Substitutions in a minibinder against a bacterial MEKHLA domain

The target was a bacterial MEKHLA domain-containing protein.

Target sequence: MVLKMEGPPFPTVAACLLDSYARRVGRELLHRSGDPLDDAQRLLAYEAIVLSHDAGVDPHFVYANSAAASLWRMSIEDMIGMASQLSAPSNARDDRARMLSDASRDGVLAGYNGERVASDGTRFWIMDATLWTVDGYSSGPGQAVVFSRWEPIDDV

Starting binder sequence: SLSLAEIKEELAAKIEKLAKAVAKGEDTEAAADEIVDFLKSKKGLDEEGERIVRKIVSKPSFQSSLSYYAERGDYSSPVNFLLTIVDLINAEQ

All structures and binding effects described here were inferred by computation, and none was observed experimentally.

The first candidate changed the binder from S to I at position 61, S to I at position 65 and F to Q at position 81. It ranked far worse than its parent, the starting design. S61 had hydrogen-bonded to the backbone of target D78, which isoleucine's side chain cannot do, and F81 had rested against target H60, V62 and G81. No reliable complex emerged, so the damage could not be apportioned.

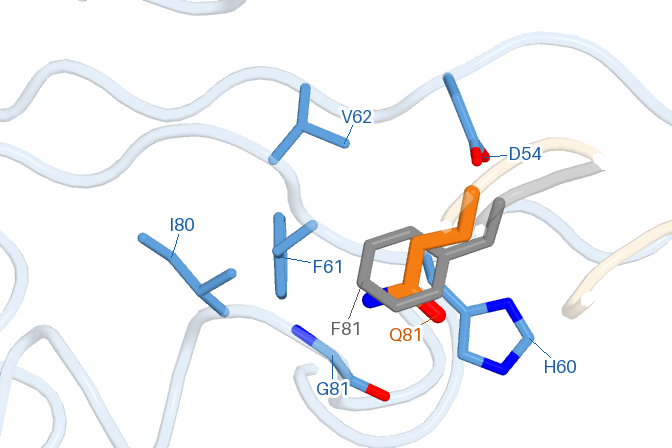
F to Q at position 81 near target H60, V62 and G81, with the old side chain gray, the new one orange and target residues blue. Dashes in these pictures mark polar contacts in a single prediction; the description keeps to bonds found in a majority of the models.

Y to L at position 68, T to E at position 84 and E to P at position 92 together gave a better predicted binder. In helix 4, L68 packed against target Q85 and L86, whereas tyrosine had only grazed the surface. In helix 5, E84 kept hydrogen bonds to target S138 and S139, while P92 gave up those to target T12 and V13. Binder S65 also gained a bond to the backbone of target A83. A closer fit of helix 4 may have outweighed the losses. This candidate became the parent.

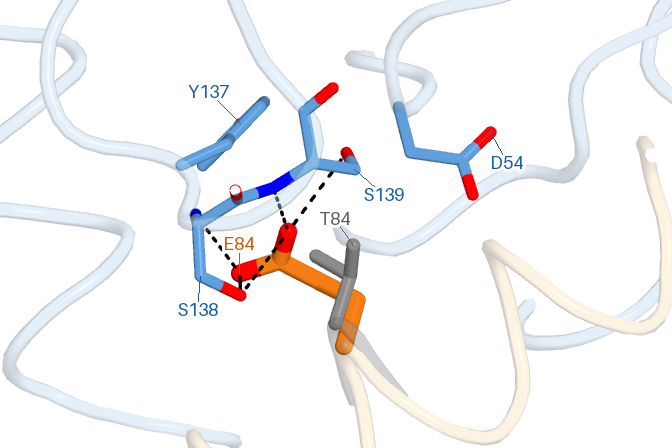
T to E at position 84, beside target Y137, S138 and S139.

With R to Q at position 72 alone, predicted affinity fell sharply. The arginine in helix 4 had formed a salt bridge with target D58, and the shorter, neutral glutamine found no lasting partner. Binder F62 and S65 also lost packing, suggesting that the charge pair had helped seat the helix.

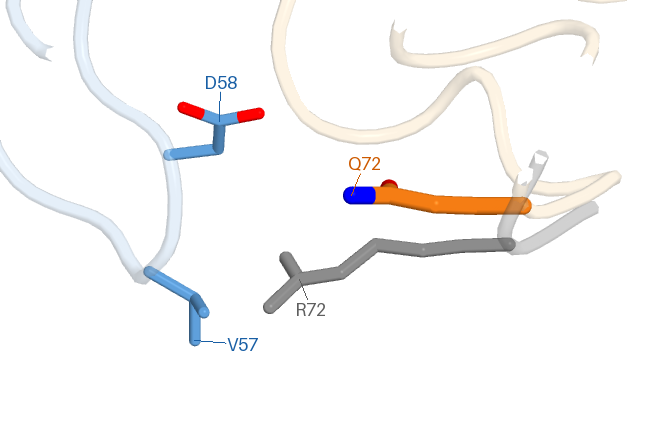
R to Q at position 72, near target V57 and D58.

A candidate with L to Q at position 68, E to Q at position 84 and L to I at position 88 was a much poorer predicted binder. Q68 surrendered the leucine's packing on target Q85 and L86, and Q84 lost a hydrogen bond to target S138, although I88 added contact with target V62. Binder S61 and S65 lost their bonds to the target backbone, so a loosened helix 4 was one possible cause.

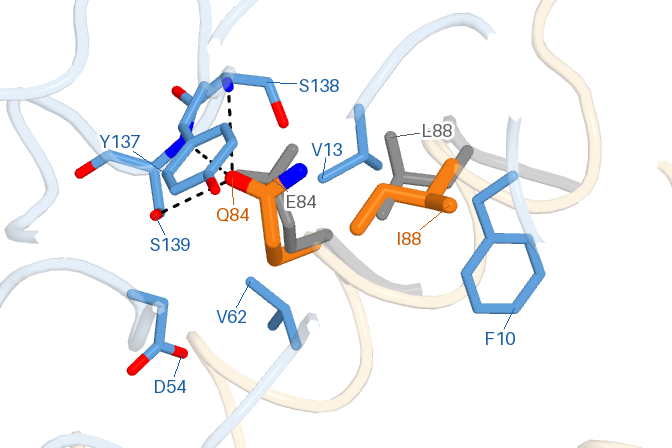
E to Q at position 84 and L to I at position 88, with target V13, V62, S138 and S139.

K to Y at position 59, S to D at position 65 and F to M at position 81 were predicted to destabilize the complex severely. K59 had lain against the acidic target residues E77 and D78, S65 had bonded to the backbone of target A83, and F81 had covered a largely nonpolar patch. Losing the charge, the hydroxyl or the ring could each have mattered, but the variant's placement was too uncertain to tell.

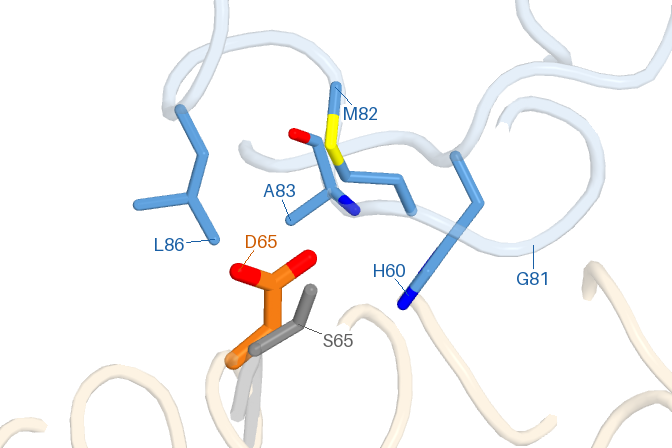
S to D at position 65, laid onto the parent's pose near target M82 and A83.

The next candidate carried K to R at position 59, F to W at position 62 and F to E at position 81, and it ranked far worse. It had no dependable binding geometry. Both phenylalanines had packed on target H60 and G81. Tryptophan may have crowded that site, and glutamate would have brought negative charge near target D54 and the nonpolar V62 and I80.

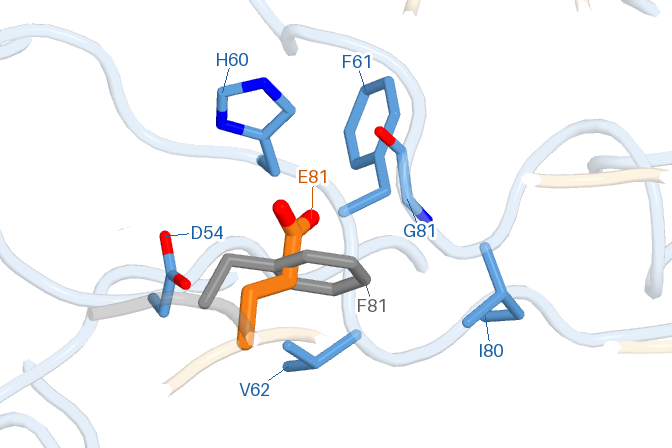
F to E at position 81, among target D54, H60, V62 and I80.

K to R at position 55 left predicted affinity essentially unchanged. Arginine preserved this helix 3 residue's salt bridge to target E77, so either positive side chain appeared to serve. The parent was retained.

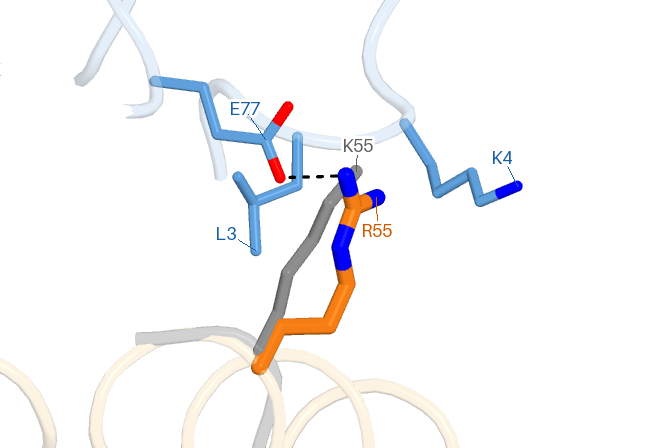
K to R at position 55, beside target E77.

Substituting F to Q at position 62 and F to R at position 81 produced a far poorer predicted binder. The binder shifted, with Q62 bonding to the backbone of target G81 and R81 forming a salt bridge with target D54. These polar contacts apparently could not replace the aromatic packing, including that of F81 on target V62 and I80.

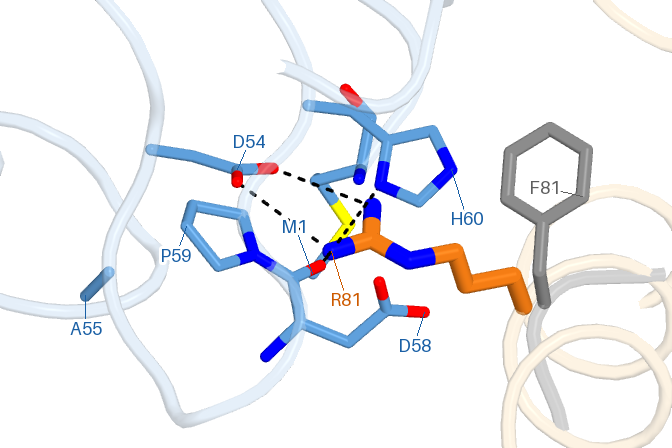
F to R at position 81 near target D54, D58 and H60, with the old binder laid onto the new pose.

After Y to F at position 69 and D to L at position 87, predicted affinity dropped steeply. Y69 had hydrogen-bonded to target D58 and H60, and D87 to target S138. The binder now docked differently, with F69 on target P8, P9 and F10, and L87 on target A40 and L44. The more hydrophobic surface may have favored this other arrangement.

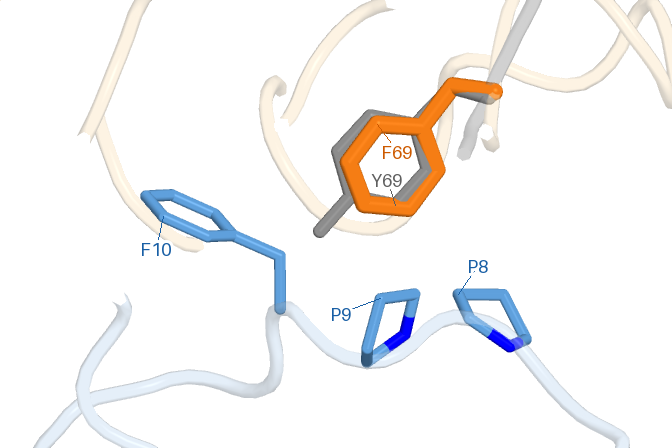
Y to F at position 69 near target P8, P9 and F10, with the old binder laid onto the new pose.

The single substitution S to N at position 61 ranked worse. Asparagine kept both the bond to the backbone of target D78 and the packing on target M82, while binder K59 lost contact with D78. The larger side chain may have fitted less well, though the contacts explained little.

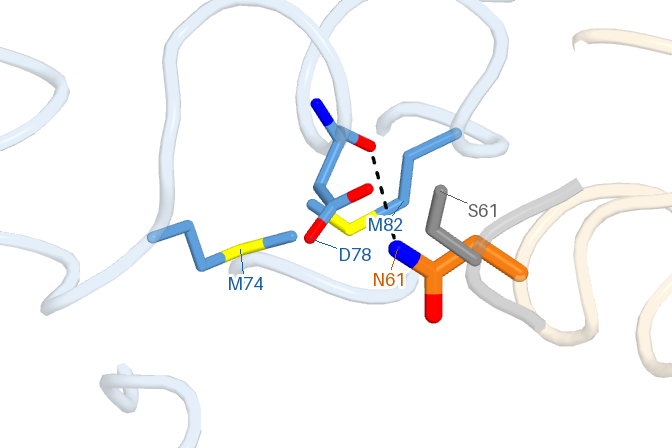
S to N at position 61, near target D78 and M82.

K to R at position 59, now by itself, was predicted to stabilize the complex. This loop residue lost its bond to the backbone of target I80 but gained salt bridges with target E77 and D78. Arginine's broad, charged end plausibly suited the adjacent carboxylates better than lysine's amine. The substitution was kept in the new parent.

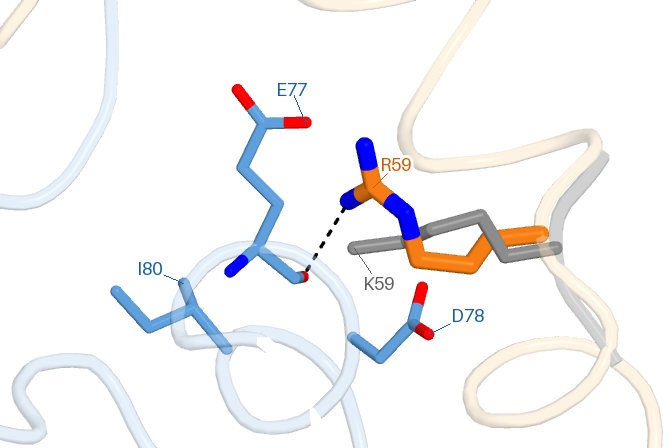
K to R at position 59, with target E77, D78 and I80.

Combining K to R at position 55, I to Q at position 85 and P to Q at position 92 lowered predicted affinity. R55 maintained the salt bridge to target E77, and positions 85 and 92 had little contact before or after. Binder D87 lost its hydrogen bond to target S138, perhaps through a disturbance of helix 5, but the cause remained unclear.

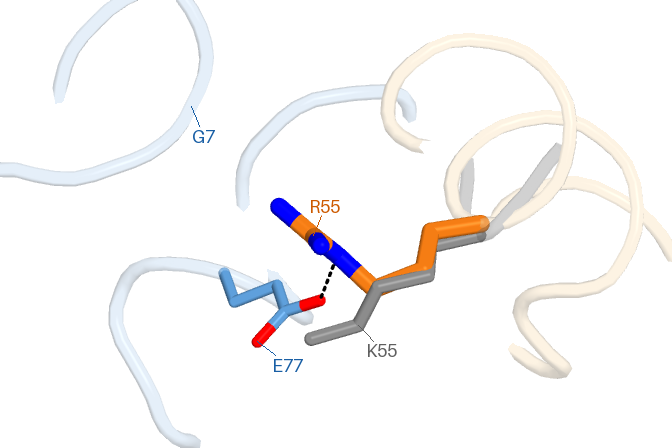
K to R at position 55, near target G7 and E77.

A candidate with Y to T at position 69 ranked level with the parent and was not adopted. Threonine abandoned the tyrosine's contacts with target D58 and H60, while binder S77 moved onto D58 and L68 regained target Q85. Neighboring residues seemed able to compensate for the missing ring.

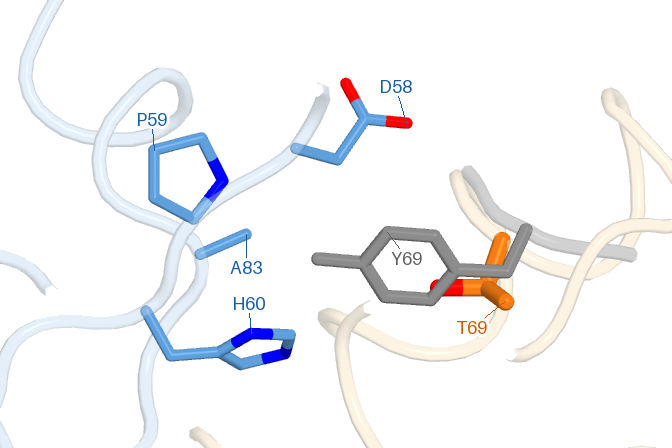
Y to T at position 69, near target D58 and H60.

E to D at position 84 also made no appreciable difference to predicted affinity. The shorter acid still bonded to the backbone of target S138 and S139, but it left target Y137 and sat close to the like-charged target D54. Small gains elsewhere may have offset this, and the parent stood.

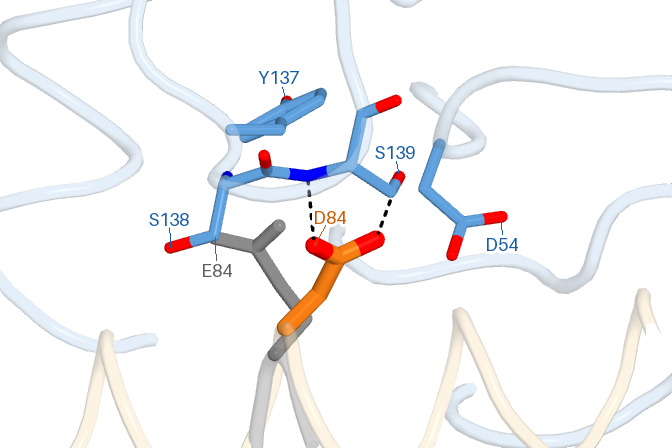
E to D at position 84, with target D54, Y137, S138 and S139.

I to H at position 52, S to Y at position 77 and Q to Y at position 93 made a much poorer predicted binder. I52 had touched target G7, S77 had bonded to the backbone of target V57, and Q93 had merely brushed the target's N-terminus. A bulky ring at position 77 might have clashed, but no trustworthy complex was available to show it.

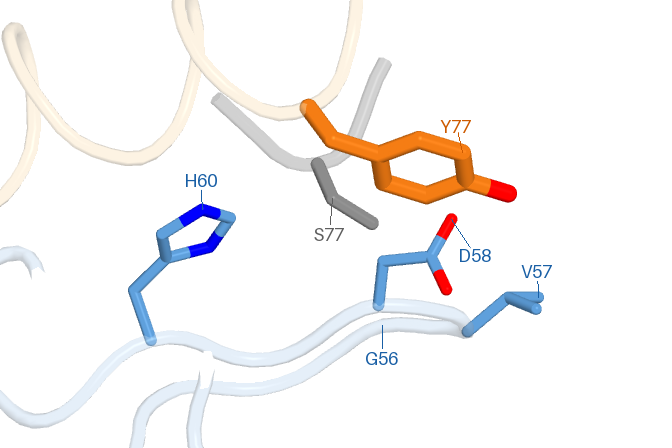
S to Y at position 77, near target V57, D58 and H60.

I to T at position 52, S to E at position 77 and D to E at position 87 were predicted to destabilize the complex greatly. T52 lost target G7, and E87 lost the hydrogen bond to target S138. E77 of the binder bonded to the backbone of target V57 and D58, but placing an acid beside D58 may have been costly.

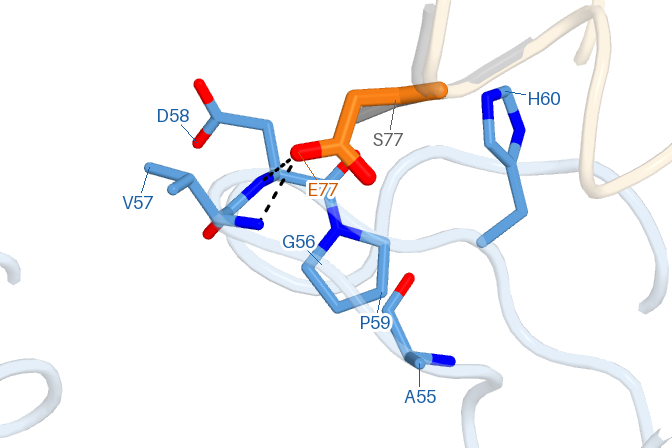
S to E at position 77, beside target G56, V57 and D58.

With Y to S at position 69 and E to L at position 84, predicted affinity rose. S69 withdrew from the target, and binder S77 again settled onto target D58. L84 dropped the hydrogen bonds to target S138 and S139 but kept packing on target Y137. Since threonine at position 69 had been neutral, removing an acid near target D54 was a plausible source of the gain, although neither substitution was tested alone. Both were carried forward.

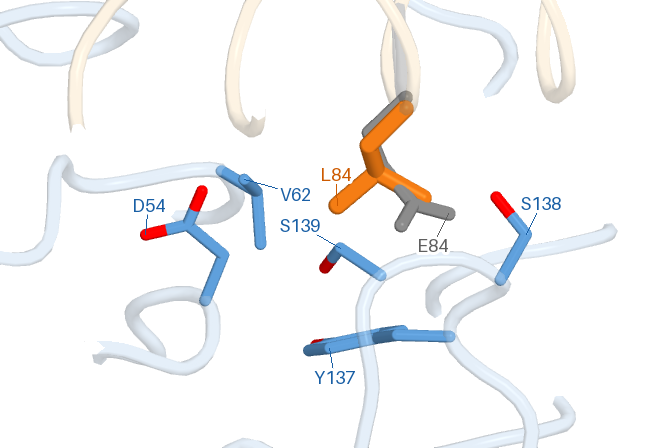
E to L at position 84, with target D54, V62 and Y137.

S to P at position 65 with L to T at position 68 ranked worse than this parent. Proline still touched target A83 but could not donate a hydrogen bond to it, and may have distorted helix 4. The shorter threonine lost the leucine's packing on target Q85 and L86.

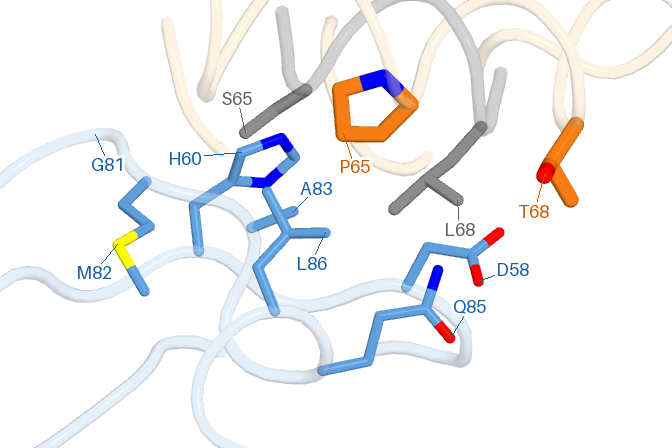
S to P at position 65 and L to T at position 68, with target A83, Q85 and L86.

The best design overall was therefore the parent bearing R59, L68, S69, L84 and P92. It ranked far better than the starting design, and its interface was predicted with confidence.

Final binder sequence: SLSLAEIKEELAAKIEKLAKAVAKGEDTEAAADEIVDFLKSKKGLDEEGERIVRKIVSRPSFQSSLSLSAERGDYSSPVNFLLLIVDLINAPQ

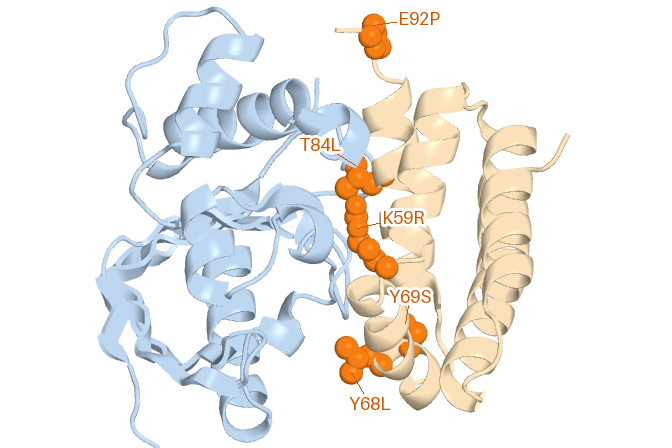
The final complex, with the target pale blue, the binder pale orange and side chains that differ from the start as orange spheres.

Against this target, the predictions favored an aromatic core, with binder F62 and F81 on target H60 and G81, and F81 extending to target V62 and I80. Around it, they favored leucines at binder positions 68, 84 and 88, facing target L86, Y137 and V13 respectively. Small serines at binder positions 61, 65 and 77 bonded to the target backbone, and binder D87 to target S138. Much of this evidence came from grouped substitutions.

Single substitutions supported arginine at binder position 59, beside target E77 and D78, and at position 72, near target D58, although their salt bridges were not evident in the final model. Position 55 accepted either lysine or arginine, and position 69 did not need a ring. The predictions argued against replacing F81 with a polar side chain, enlarging the interface serines or shortening L68, and more tentatively against placing acids near target D54 and D58.